Engineer: What surface does this 75-residue minibinder cover?

Analyst: A helical face, a strand edge and the C-terminal tail of an MmcQ/YjbR family DNA-binding protein from a Flavobacteriales bacterium. Every structure and binding effect here is computed, not measured.

Engineer: The target is: MSDCNYKMLSSNEIGNVLYCKEYQEMIIGVGTFILKFKDEQPKIFLKALLGTKDEYDLKKNHLVEKVFLKTPVKNMMLALSWEELNLSIDLLQVAFLNLEVSEILAVKI

The starting binder is: SRFRRLRRANPDDPNLNGYLENDAEVRRYLAPPFEEVDADYASGRISAEEHARRRARLESIVRRRMAFVARRAAR

In silico complex, binder last:
């Protein structure tokens, strides 16, 4: 039985982000898969997405059909279109901002 | 997109808050957090110093959401 009450932090066309404050666990649903991250992993993943976008922007390589990113799961990579990459970045950036609002409101002196 | 059309037709639905399109929408969406912080101060639950700190953090978040909206519009 799960003791987590997941809160939706973000939603768009590619998926959603759910957060459990009790376990500091973030569930990122992107397309047909789900990534479950703890601690610093969500921020590391966002940095990887941004780094990949910067790499393709600098090369102006808009002709690629798919961008490939490693996941924490061995032998598994994400294959994202340019649109899917941008939607994933949007999804996570909004999620982190909403998490920050929630943290401000929950802090008591 | 269909998501944006649904957002405009259902502006108060929290599941559709992912697409804020302009500064006014950002301010509208983030107004309840400011109201809650102000009420906490008015009721004595937080100090004047903590009130100022929380409002400053919320204003920073507003600025970042507005910047996000602007960057996305440029795509």
């Amino acid at each position: 039985m799960s003791d987590c009450n997941y809160k939706m932090l973000s939603s768009n066309e590619i998926g959603n982000v759910l957060y459990c404050k009790e376990y500091q666990e973030m569930i990122i649903g992107v397309g047909t898969f789900i990534l479950k991250f703890k601690d610093e992993q969500p921020k590391i993943f966002l940095k990887a997405l941004l780094g990949t976008k910067d790499e393709y922007d600098l090369k102006k390589n808009h002709l690629v059909e798919k961008v490939f990113l490693k996941t924490p799961v061995k032998n598994m990579m994400l294959a994202l279109s340019w649109e899917e990459l941008n939607l994933s970045i949007d999804l996570l950036q909004v999620a982190f901002l909403n998490l920050e609002v929630s943290e401000i409101l929950a802090v008591k002196i | 997109s269909r998501f944006r059309r649904l957002r405009r037709a259902n502006p108060d639905d929290p599941n559709l808050n992912g697409y804020l399109e302009n500064d006014a929408e950002v301010r509208r969406y983030l107004a309840p957090p400011f109201e809650e912080v102000d009420a906490d101060y008015a009721s004595g639950r937080i100090s004047a110093e903590e009130h100022a700190r929380r409002r400053a953090r919320l204003e920073s978040i507003v600025r970042r959401r507005m910047a996000f909206v602007a960057r996305r519009a440029a795509r």

Before I order G18→N with Y19→M, does the pair hurt binding?

Analyst: Yes, predicted binding suffers badly. Binder loop residue Y19 packs against and hydrogen-bonds to target E13, while G18 grazes target S11 and V94. Neither replacement holds a contact, and the binder shifts. The start remains the parent sequence.

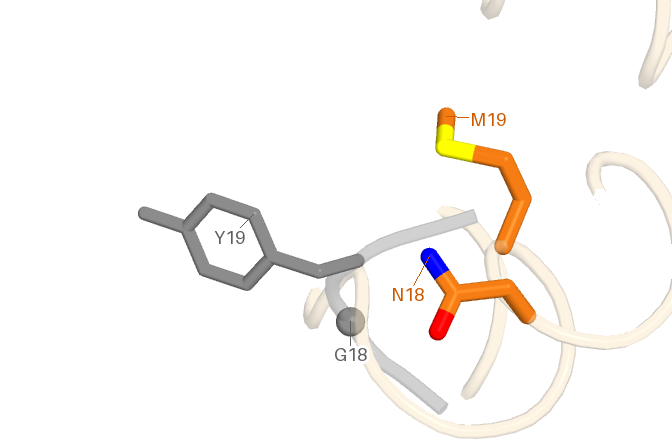
G18→N and Y19→M, with old side chains gray and new ones orange; target residues, otherwise blue, are too distant to appear. Each close-up shows one of several predicted models, with close polar atoms joined by dashes; the text follows the consensus of the predictions, so the two can differ.

Engineer: Categorise L30→Y: affinity-enhancing, affinity-reducing or affinity-neutral.

Analyst: Affinity-enhancing, as modelled. In the binder's second helix, leucine only brushes target V101. Tyrosine rests against it and hydrogen-bonds to target N98, so its reach and hydroxyl probably suit this partly polar patch. Y30 is carried forward.

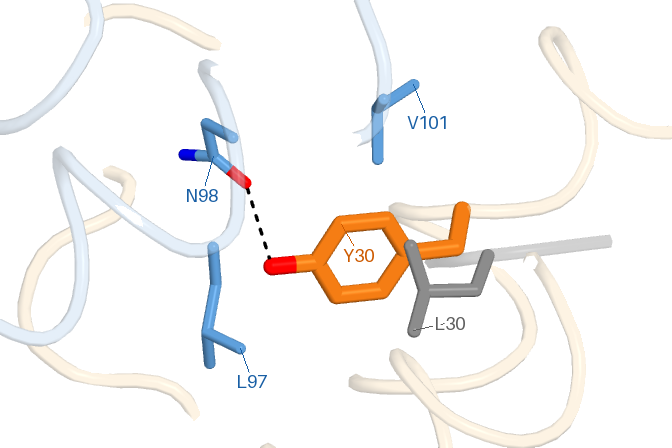
L30→Y beside target L97, N98 and V101.

Engineer: I need a binder at least as good as the parent sequence. Does G18→T with E36→W clear that bar?

Analyst: Yes, it is predicted to surpass it. Threonine keeps a hydrogen bond to the target's S11 backbone and adds packing against L9 and S10 on that strand. Tryptophan still meets target L105 but gives up a salt bridge to target K108. Both are kept, though this step cannot divide the credit.

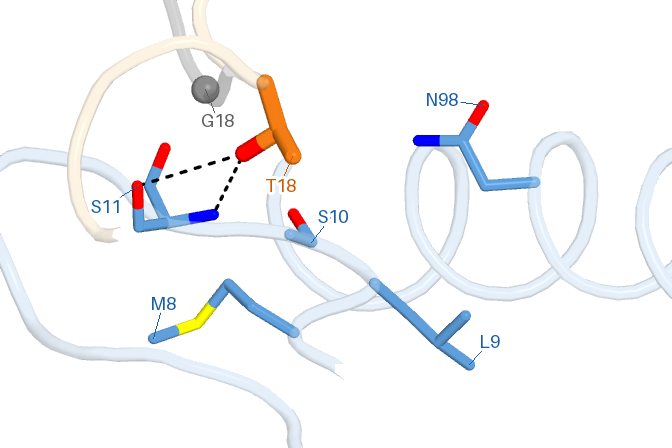
G18→T with target M8, L9, S10, S11 and N98.

Engineer: Does Y30→L with R75→N bind better or worse than the parent sequence?

Analyst: Far worse, by prediction. Leucine forfeits the hydrogen bond to target N98, asparagine loses the salt bridge to target D90, and the binder moves. That fits the earlier preference for Y30, although either substitution may contribute.

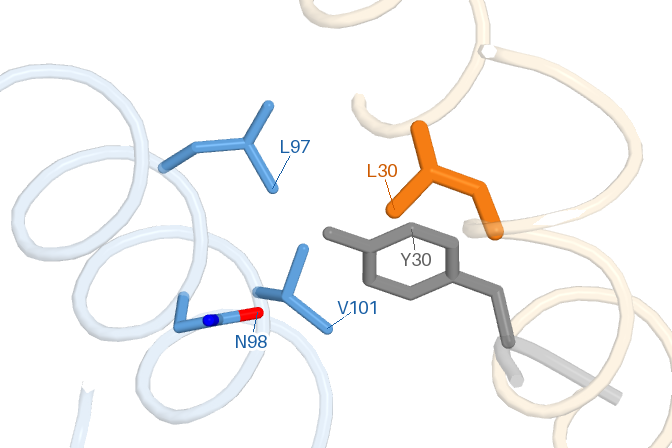
Y30→L beside target L97, N98 and V101.

Engineer: Should I expect Y29→H with R57→V to leave binding intact, or change it?

Analyst: Expect a large change for the worse. Binder R57 lies against target I104, which the shorter valine apparently cannot reach. Histidine also loses Y29's faint contact with target N98.

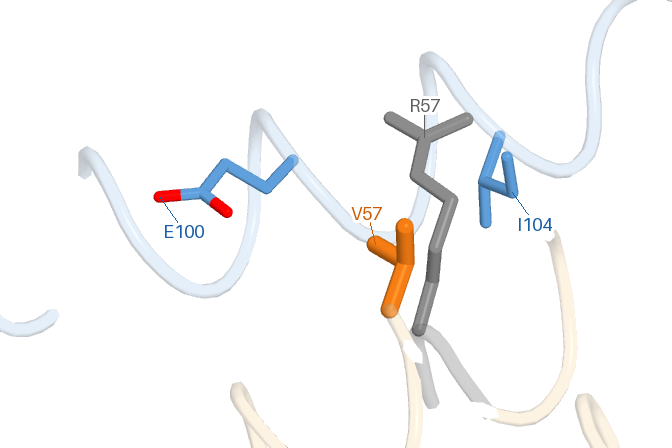
R57→V with target E100 and I104.

Engineer: Before W36→E goes on the order sheet, does it hurt binding?

Analyst: No, it is essentially neutral in the predictions. Both side chains lean on target L105, and glutamate regains the salt bridge to target K108. This suggests T18 drove the earlier paired gain. The parent sequence keeps W36.

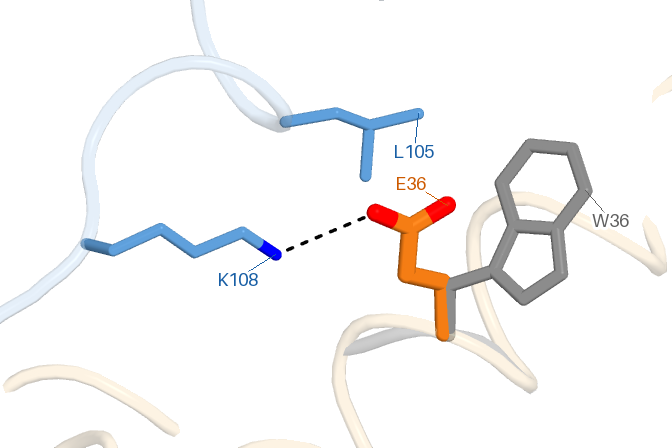
W36→E with target L105 and K108.

Engineer: How would you categorise F3→K?

Analyst: As predicted to reduce affinity. In the binder's first helix, F3 covers target S11, N12 and E13. Lysine finds no lasting contact despite that nearby acid, and binder R4 loses its salt bridge to it. The ring probably helps seat this helix.

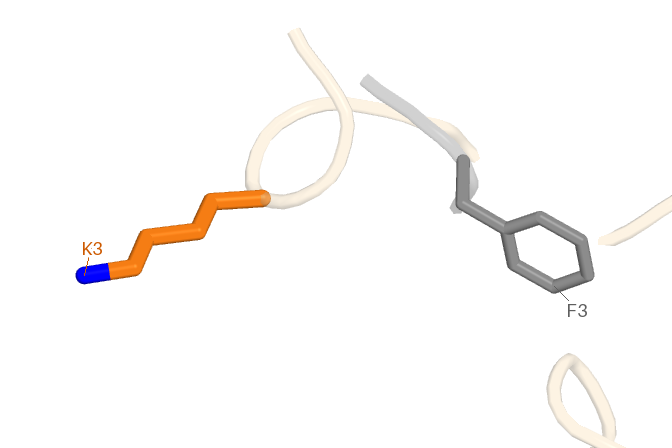
F3→K, with no target residue near enough to draw.

Engineer: Does F3→Y with T18→N at least match the parent sequence?

Analyst: No, its computed binding falls short. Tyrosine adds only a hydroxyl, yet loses phenylalanine's contacts. Asparagine packs against target S11 and N12 instead of L9 and S10, without threonine's hydrogen bond to the backbone.

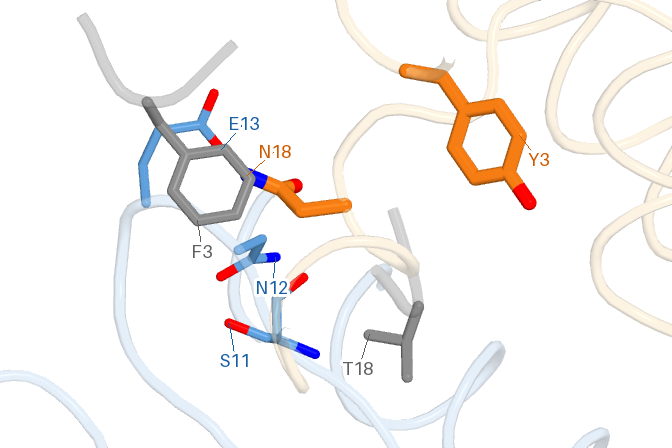
F3→Y and T18→N with target S11, N12 and E13.

Engineer: I'm deciding whether to order Y29→R with R65→I. Better or worse?

Analyst: Worse; predicted binding drops sharply. Arginine loses Y29's light touch on target N98. Binder R65 spans target V94 and L97, whereas isoleucine reaches only the latter. These modest changes don't fully explain so large a drop.

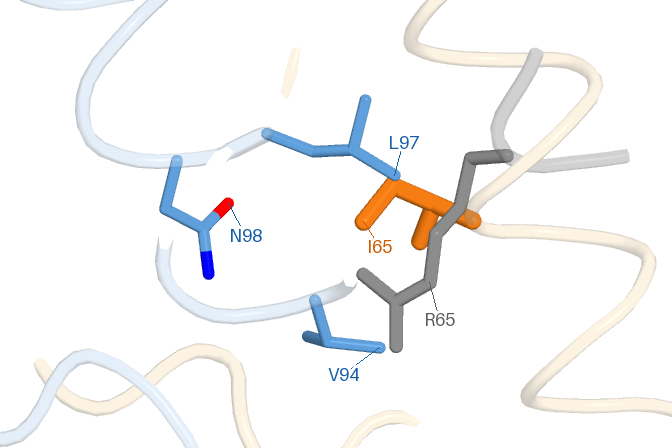
R65→I with target V94, L97 and N98.

Engineer: Would S1→Y with F68→N leave binding intact?

Analyst: No, modelled binding worsens. Tyrosine loses serine's hydrogen bond to target E13. Asparagine hydrogen-bonds to target D90 but abandons the ring's packing there and on target V94, and the binder shifts. Losing nonpolar cover may be part of the cost.

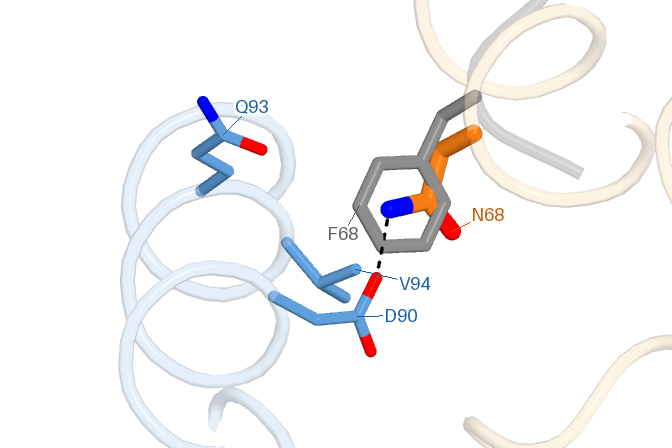
F68→N with target D90, Q93 and V94.

Engineer: Before I order R45→Q with F68→L, does binding suffer?

Analyst: No, the predicted effect is essentially neutral. Binder position 45 only skims target I109 either way. Leucine keeps target V94 and trades D90 for Q93, suggesting that position 68 needs no ring. The parent sequence stands.

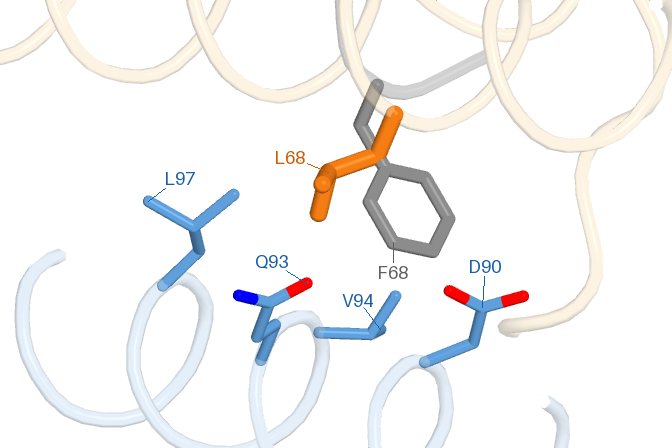
F68→L with target D90, Q93, V94 and L97.

Engineer: Categorise R4→V with L58→M.

Analyst: Strongly affinity-reducing, as computed. Valine cannot form R4's salt bridge with target E13, and neighbouring binder F3 loses its packing. Methionine meets target V101 and I104 as leucine does. The contacts point toward position 4, but this step doesn't isolate it.

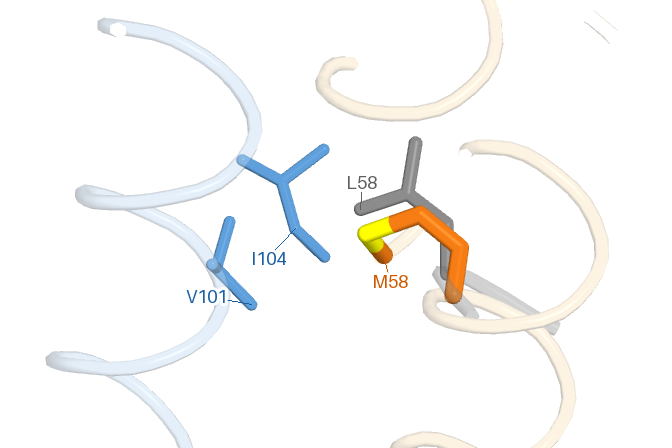
L58→M with target V101 and I104.

Engineer: Does R65→H with F68→I clear the bar set by the parent sequence?

Analyst: Yes, and its predicted binding surpasses it. Histidine retains target V94 and L97, while isoleucine adds target Q93 to D90 and V94. Binder Y29 takes over the hydrogen bond to target N98 from Y30. The smaller pair may fit the target helix more closely, and both are carried forward.

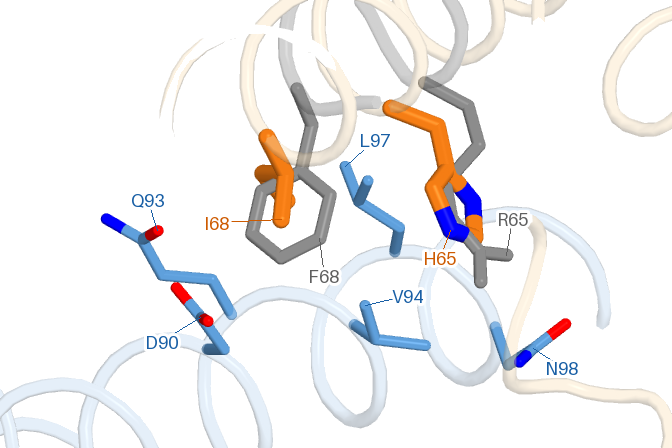
R65→H and F68→I with target D90, Q93, V94, L97 and N98.

Engineer: Does Y19→F with L58→P bind better or worse?

Analyst: Much worse, the predictions say. Phenylalanine loses Y19's hydrogen bond to target E13 and its packing on target N12 and E13. Proline keeps target I104, loses V101 and may distort the binder's third helix. The whole binder also shifts.

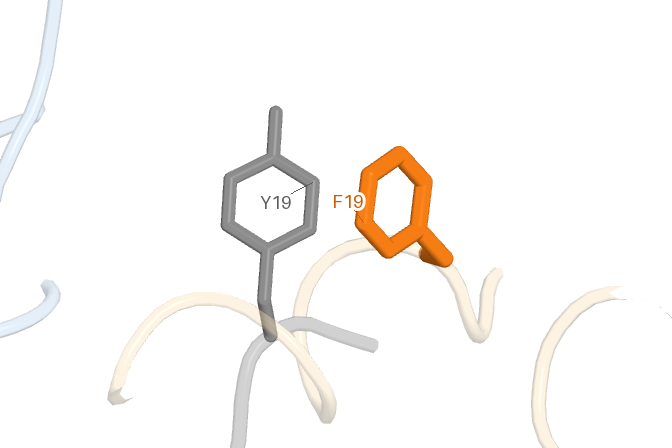
Y19→F, with no target residue near enough to draw.

Engineer: Should I expect R54→E to change binding?

Analyst: Yes, expect it to worsen greatly. Binder R54 lies along target I104 and V107 and donates a hydrogen bond to the latter's backbone. Glutamate cannot donate that bond and loses V107 altogether. Its new salt bridge to target K108 apparently cannot compensate.

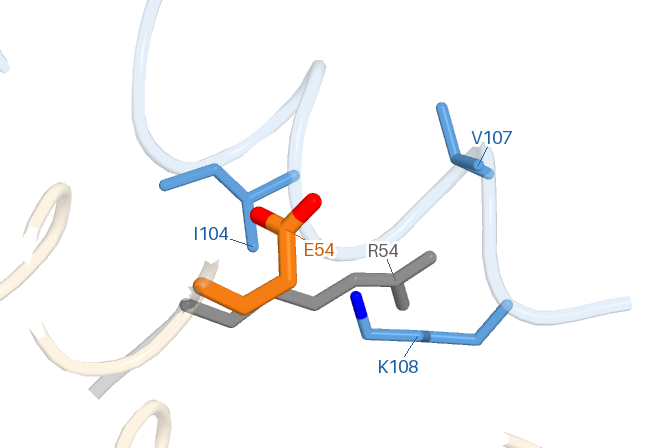
R54→E with target I104, V107 and K108.

Engineer: Before I order N17→S with T18→G, does the pair hurt binding?

Analyst: No, predicted binding is about the same. Glycine loses the packing against target L9 and S10 but bonds backbone to backbone with target S11. Serine adds a hydrogen bond to that backbone where N17 has no stable contact, perhaps offsetting the loss. Neither is kept.

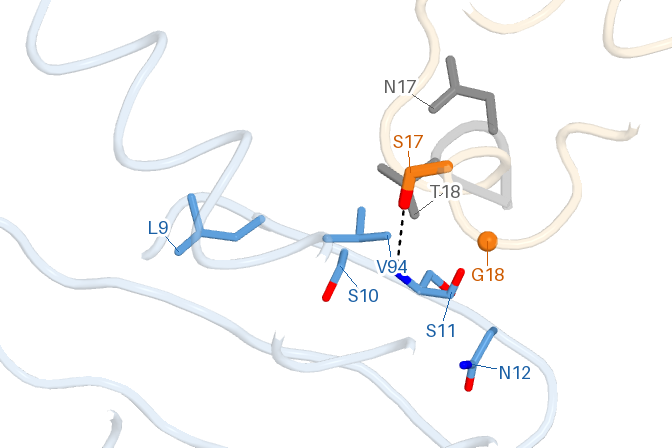
N17→S and T18→G with target L9, S10, S11, N12 and V94.

Engineer: Which design comes out best?

Analyst: The one carrying G18→T, L30→Y, E36→W, R65→H and F68→I, predicted to bind far better than the start: SRFRRLRRANPDDPNLNTYLENDAEVRRYYAPPFEWVDADYASGRISAEEHARRRARLESIVRRHMAIVARRAAR

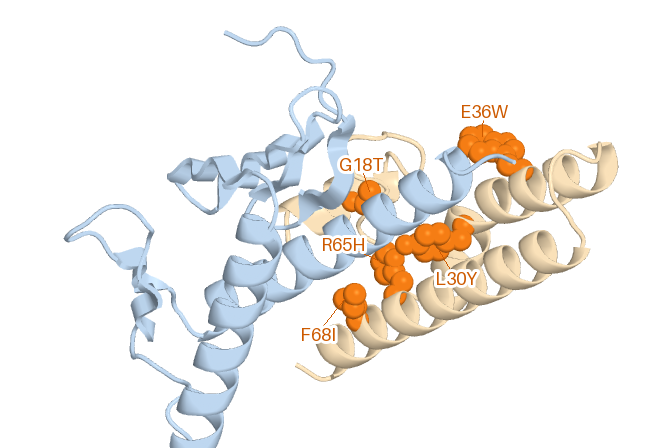
The final complex, with the target pale blue, the binder pale orange and side chains that differ from the start as orange spheres.

Engineer: So what does this target want from a binder?

Analyst: The predictions favor nonpolar packing along target V94, L97, V101 and I104, supplied by binder R57, L58, I61, H65 and I68. They prefer tyrosine to leucine at binder position 30, with Y29 or Y30 hydrogen-bonding to target N98. Arginines secure the margins: binder R54 holds the backbone of the target's tail, while R64 and R75 pair with target E100 and D90.

Along the target's strand and adjoining E13, they favor binder F3 for packing, R4 for charge, Y19 for hydrogen bonding, and T18 or the S17 and G18 pair for backbone bonds. Binder position 36 accepts tryptophan or glutamate, and 68 accepts several hydrophobic side chains.

They disfavor lysine at binder position 3 and glutamate at 54. Valine at 4 or 57, proline at 58, asparagine at 68 and replacements for Y19 or Y29 also look risky, though that evidence comes only from paired substitutions.